Mutations in an antibody Fv against a YdhG-like protein

The target is a YdhG-like domain-containing protein from the Terrabacteria group.

Target sequence: METFEEYLATVPEEQVPRFQEIFAWVEETFPTLKRRVAWNQPMYTDHGTFIIGFSSAKKHLSVSPEVAGMKKFHEALTDAGYQPTSHLFRIPWNKPVNWALLQEIIVFNIQDKADHDKFWR

Starting Fv, with each chain numbered sequentially: VH: QVQLVESGGGVVRPGRSLRLSCAASGFDDDDDYDNWVRQAPGKGLEWVAYIRSLVDNKYYRDSVKGRFTISRDDSKNTLYLQMNSLRTEDTAVYYCARNDYVYPGEFPFYNGMAVWGLGTTVTVSS VL: DIVMTQSPLSLSVTPGEPASISCRSSQSLRNSDGGDQLDWYLQKPGHSPQLLIYLAYYRFSGVPDRFSGSGSGTEYTLKISRVEAEDVGVYYCMQSLDNRRTFGQGTKLEIK

A model of the two together, with the target as the first chain:
Amino acid sequence: METFEEYLATVPEEQVPRFQEIFAWVEETFPTLKRRVAWNQPMYTDHGTFIIGFSSAKKHLSVSPEVAGMKKFHEALTDAGYQPTSHLFRIPWNKPVNWALLQEIIVFNIQDKADHDKFWR
Amino acid sequence: QVQLVESGGGVVRPGRSLRLSCAASGFDDDDDYDNWVRQAPGKGLEWVAYIRSLVDNKYYRDSVKGRFTISRDDSKNTLYLQMNSLRTEDTAVYYCARNDYVYPGEFPFYNGMAVWGLGTTVTVSS
Amino acid sequence: DIVMTQSPLSLSVTPGEPASISCRSSQSLRNSDGGDQLDWYLQKPGHSPQLLIYLAYYRFSGVPDRFSGSGSGTEYTLKISRVEAEDVGVYYCMQSLDNRRTFGQGTKLEIK
């Protein structure tokens, strides 16, 4: 699997518009981020390092900002109702995306990983 | 706490049917791959089938195709294996196993078998 | 189906010594995006299997760091840097590249 379009062909059709909305928003808001498919999942990178990844589940969109992002934003994610785990947070399909929070998370990872030269932290 | 509990095993004669159940608890709905794996007495592990709950795709090993049916009831969080036309070579402990995104280290995108049940025994003998 | 071949099938190790188990596949397990679709499991005597290493390299939660995975393509290795008594059991590799998953035959590890 090499493209975001190939990934979207494998998820429930009703989820596709939410993925497309998020991808368009990320690319408009952060034009320096690059698309990457790895382990059959859509993600964004900056200078070859992982910034944020997305995956489909039945009741929610799963989002990974690495463990450091999860630790940094755990309280804010809990307050948003996004059910944080050690590695993921979850945006229910029936809840709106908190764009301000998503932006803070991506900005944090871009800044914190600015000098990072490996794919993972 | 994540748990899988199998039931429905027993002793039956060749040609008969059994339905195995696997009740899941403590999971969230990120888990998308549900497997049945069997182990004949004194033998190794043998994958039997899996179902993707997200898109309802089913896959089977060749030796059980047409005889076994994997299915899932999402409202009961329960995986099933309907086993028809049982043969003596189907005698085994049957495990259910599934992925859990919470457990894989830095890689939340794992679709293998992170969580296993204790197994249920199926004996097919005349 | 993808055939998985383990070597050795049986291994007797003195406590504190290293152990190495090989797994060979009949075709490459490397995904088009570069990931290796190979897992390692341990079945201790009288227990259900447990995940040790996923995607060839990554230790599952709670697995001691004396366990490591390596390899790529068609050849993979599980290493135990210092075998302990609790490591006794049967080790299996499994491929998840194909929809019809397959296990190796198993490698029985015993304490000498």

All structures and mutation effects described here come from computation, not from laboratory measurement.

1. What does light D33L do? The modelled interaction gets weaker, so the starting design remains the current lead. In CDR-L1, light D33 rests against target A38 and hydrogen-bonds to the backbone of target W39 and N40. A leucine side chain cannot make such bonds, which may explain the loss, although the mutant cannot be placed reliably on the target.

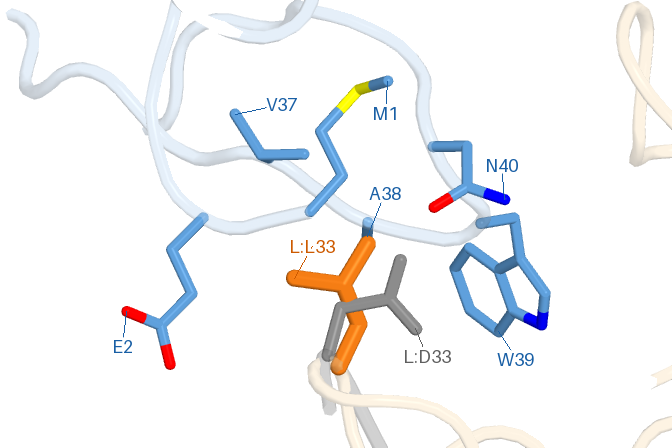
Light D33L overlaid on the earlier pose, with the old side chain gray, the new one orange and target residues, including A38, W39 and N40, blue. The close-ups each come from a single predicted structure, whose polar contacts are dashed; the text counts only contacts that most of the models share.

2. How does heavy V102T fare? The prediction is about the same, and the mutation is not kept. Valine at this CDR-H3 position has no lasting contact, whereas threonine makes a backbone hydrogen bond with target S86. Elsewhere, heavy D28 gains a backbone hydrogen bond with target R90, heavy D30 loses its salt bridge to that residue, and other contacts come and go. The gains and losses may simply cancel.

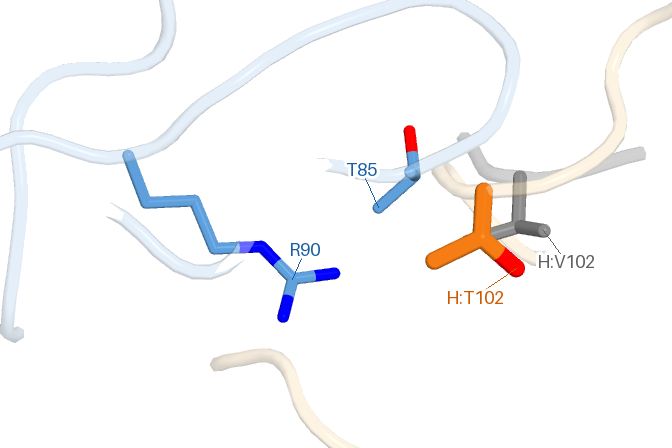
Heavy V102T with target T85 and R90.

3. What follows from heavy G112S? The predicted effect is positive, and this mutant becomes the current lead. Neither residue at this CDR-H3 position touches the target consistently, so contacts do not explain the gain. Serine allows less backbone freedom than glycine and might steady the loop.

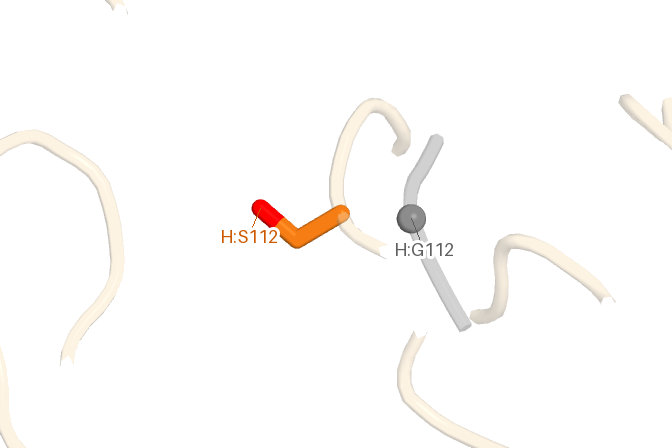
Heavy G112S, with no target residue near enough to show.

4. What happens with heavy L54T? It is predicted to be severely damaging and is discarded. Heavy L54, in CDR-H2, lies against target P12 and A57, while the mutant has no dependable binding pose. Threonine is shorter and more polar, and probably covers this nonpolar patch poorly.

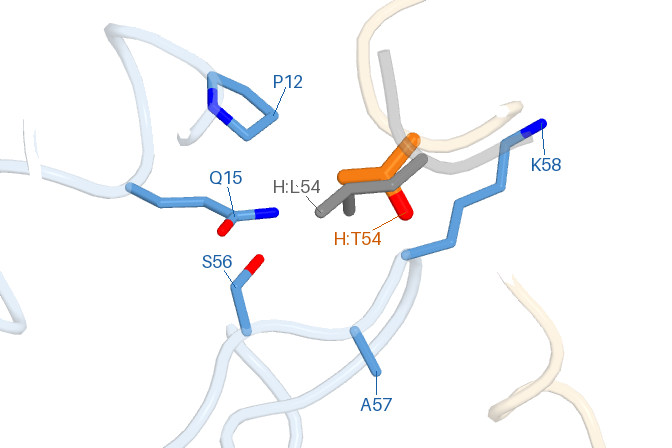
Heavy L54T beside target P12, A57 and K58.

5. Does light S32N make a difference? It is predicted to be tolerated but no better, so serine stays. In CDR-L1, the serine only grazes target M1 and E2. Asparagine sits more fully against target E2, but light N31 loses its hydrogen bond to target N40. Neither change appears to count for much.

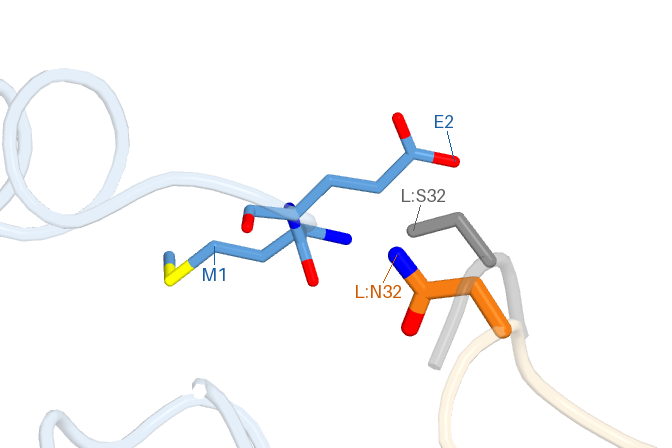
Light S32N with target M1 and E2.

6. How does the design respond to heavy P104R? The mutant is far less likely to bind, by the model, and is dropped. Heavy P104, in CDR-H3, leans on target W39, and no trustworthy placement emerges with arginine. Proline both restricts the backbone and offers a compact surface to an aromatic ring; a long, charged side chain plausibly sacrifices both benefits.

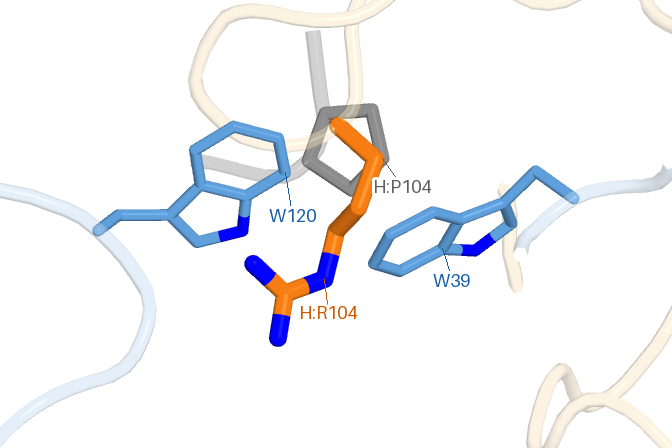
Heavy P104R near target W39 and W120.

7. What is the effect of heavy Y101V? The modelled interaction gets stronger, and the mutation joins heavy G112S in the current lead. The CDR-H3 tyrosine touches target L88, whereas valine has no persistent partner. The lost contact does not explain the gain, but perhaps the aromatic ring fits awkwardly in this part of the loop.

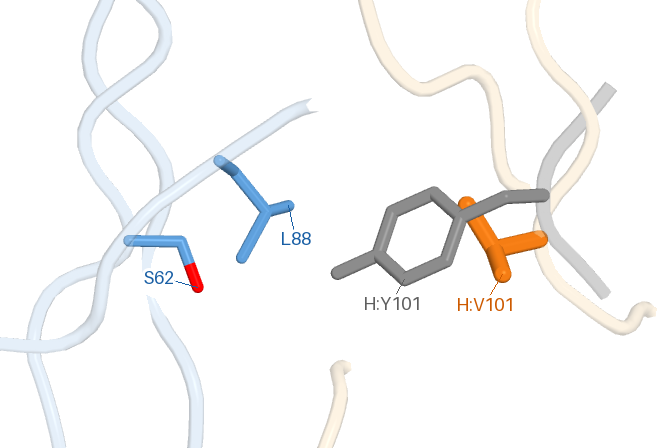
Heavy Y101V with target S62 and L88.

8. Where does heavy F107R leave the design? The mutant is inferior by the score, and phenylalanine stays. From CDR-H3, heavy F107 nestles among target W39, Q41, M43, F50, G53, S64 and W120. Arginine keeps only target W39, and nearby heavy P104 and P108 lose contacts too. This largely nonpolar, aromatic pocket seems to suit a ring better than a charge, which is costly to bury.

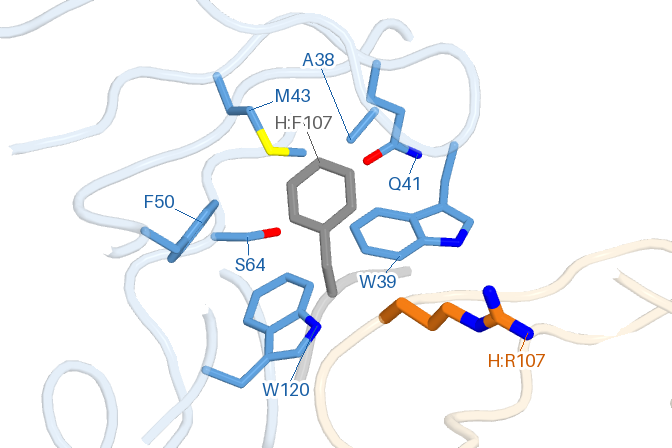
Heavy F107R among target W39, Q41, M43, F50 and W120.

9. What comes of heavy E106K? The predicted effect is strongly negative, and the current lead stands. Heavy E106, in CDR-H3, sits near the like-charged target E66, so reversing its charge looks attractive on paper. Yet it also rests against target E66 and V67 and hydrogen-bonds to the latter's backbone. A lysine side chain cannot accept a hydrogen bond, which may outweigh any charge benefit, though the mutant's pose is too uncertain to confirm this.

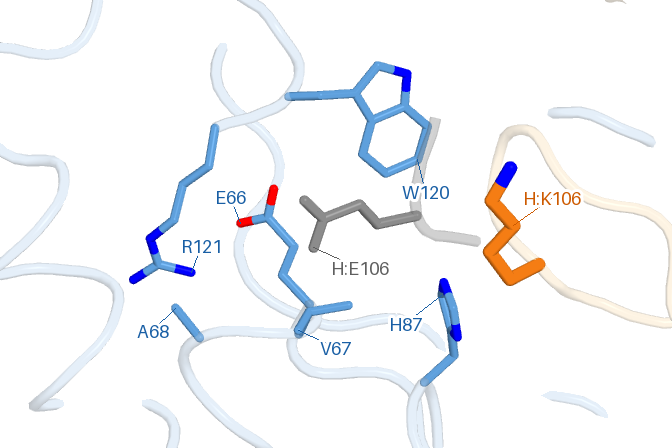
Heavy E106K overlaid on the earlier pose, near target E66, V67 and W120.

10. Does heavy S53Y alter the prediction? The modelled interaction is essentially unchanged, and the mutation is not adopted. The CDR-H2 serine has a backbone hydrogen bond with target K58, while tyrosine lies against that residue instead. Heavy D29 also loses touch with target K59. The exchange appears roughly even.

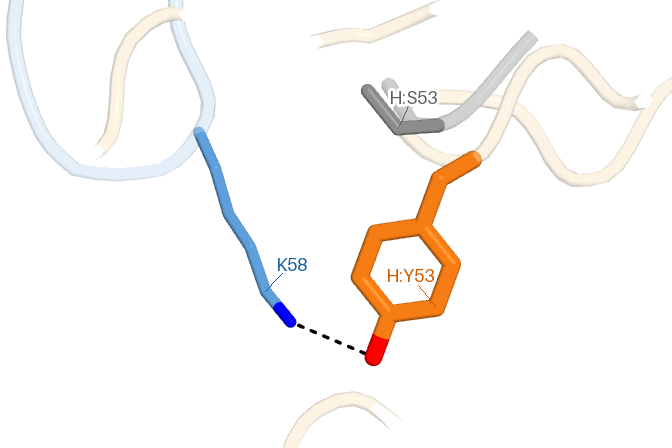
Heavy S53Y beside target K58.

11. How does light Y58V compare with the current lead? It is less likely to bind, by the model, and is set aside. The CDR-L2 tyrosine only brushes target W39, whereas valine meets target W120 in a shifted pose. New contacts form with target K58 and S86, but losses include the salt bridge from heavy D30 to target R90 and the hydrogen bond from heavy R52 to the target T10 backbone. The cost may come from this wider rearrangement.

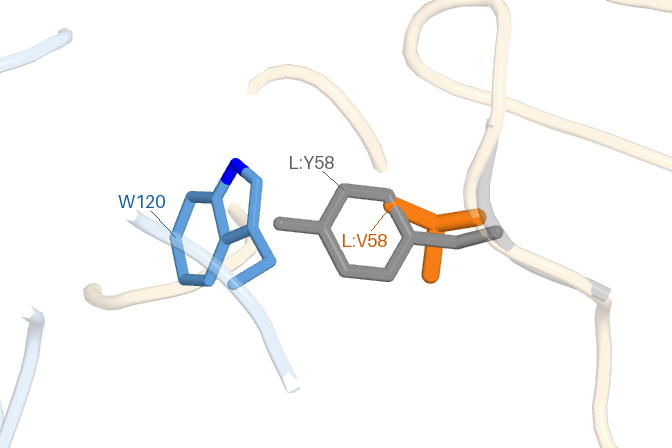
Light Y58V near target W120, with the old binder overlaid on the new pose.

12. What does light N31M bring? The predicted effect is neutral, so asparagine remains. This CDR-L1 position trades a hydrogen bond to target N40 for contact with target W39, while heavy D29 parts from target K59. Methionine pairs well with aromatic rings, which may make up for what is lost.

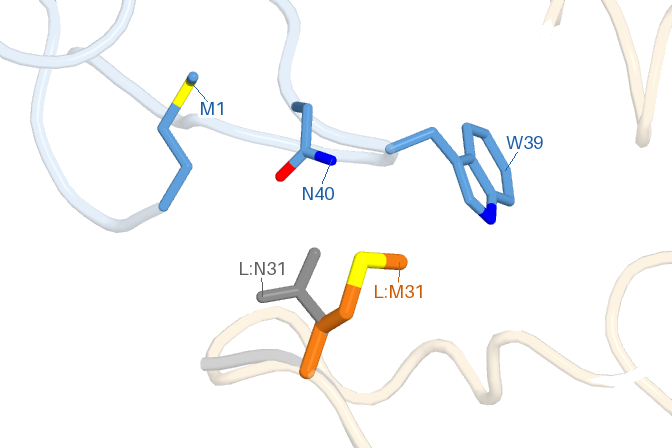
Light N31M with target M1, W39 and N40.

13. How does heavy V101R turn out? It is predicted to be advantageous and enters the current lead. Like valine, arginine finds no stable partner from this CDR-H3 position, and heavy P108 loses contact with target L88, so the contacts leave the gain unexplained. Since arginine is large, the earlier gain with valine is unlikely to reflect small size alone.

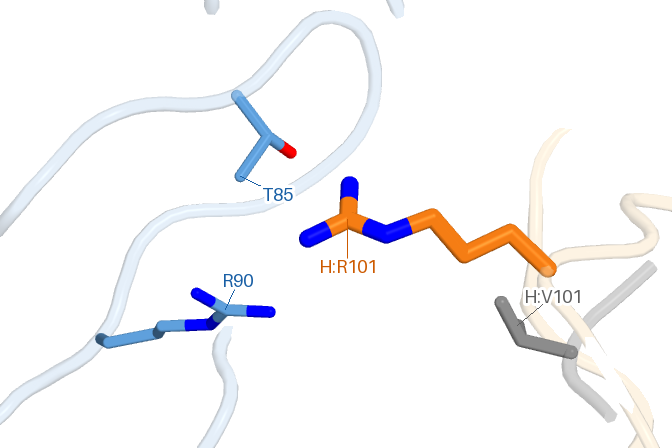
Heavy V101R with target T85 and R90.

14. What results from heavy Y33R? The mutant is superior by the score and becomes the current lead. Neither side chain at this CDR-H1 position engages the target steadily. However, heavy D29 now lies against target H60 and hydrogen-bonds both to it and to the target K59 backbone. The benefit is probably indirect, with arginine perhaps organizing this aspartate-rich loop.

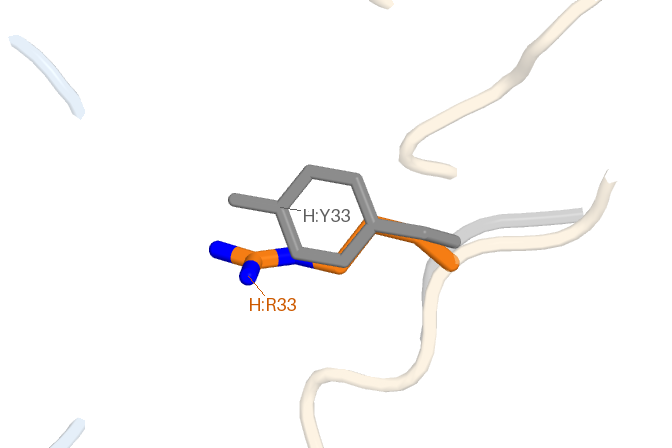
Heavy Y33R, with no target residue close enough to draw.

The best design carries heavy Y33R + Y101R + G112S with an unchanged light chain, and its modelled interaction is far stronger than that of the starting Fv.

Final sequence: VH: QVQLVESGGGVVRPGRSLRLSCAASGFDDDDDRDNWVRQAPGKGLEWVAYIRSLVDNKYYRDSVKGRFTISRDDSKNTLYLQMNSLRTEDTAVYYCARNDRVYPGEFPFYNSMAVWGLGTTVTVSS VL: DIVMTQSPLSLSVTPGEPASISCRSSQSLRNSDGGDQLDWYLQKPGHSPQLLIYLAYYRFSGVPDRFSGSGSGTEYTLKISRVEAEDVGVYYCMQSLDNRRTFGQGTKLEIK

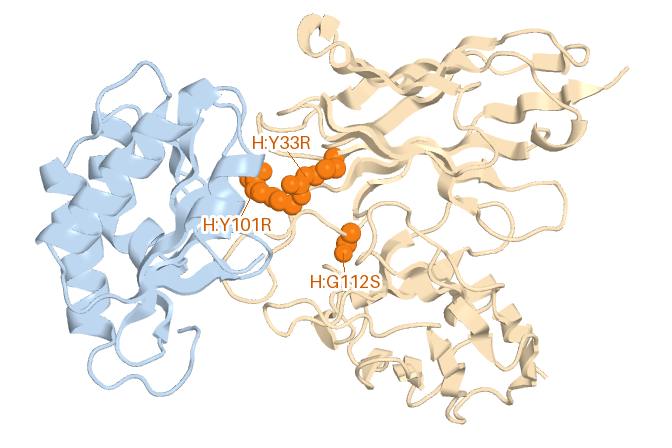
The final complex, with the target pale blue, the binder pale orange and the side chains of heavy Y33R + Y101R + G112S as orange spheres.

The predictions favor an interface centered on CDR-H3, as in the confidently modelled final complex. They prefer aromatic heavy F107 in the pocket lined by target W39, M43, F50 and W120, compact heavy P104 against target W39, and a hydrogen-bond acceptor, heavy E106, at the target V67 backbone. Beyond that loop, they favor nonpolar heavy L54 against target P12 and A57, and polar light D33 at the target W39 backbone. Acidic heavy D28 and D74 form salt bridges with target R90 and K58, respectively, though neither is tested by mutation.

The predicted gains come from serine at heavy 112 and arginine at heavy 33 and 101, none of which grips the target itself; heavy R101 is favored despite lying near the like-charged target R90. Light 31, light 32 and heavy 53 accept the replacements tried without benefit. The model argues against positive charges at heavy 104, 106 and 107, threonine at heavy 54, leucine at light 33 and valine at light 58. Overall, it favors preserving the nonpolar anchors and the hydrogen bonds of heavy E106 and light D33 while adjusting the loop residues around them.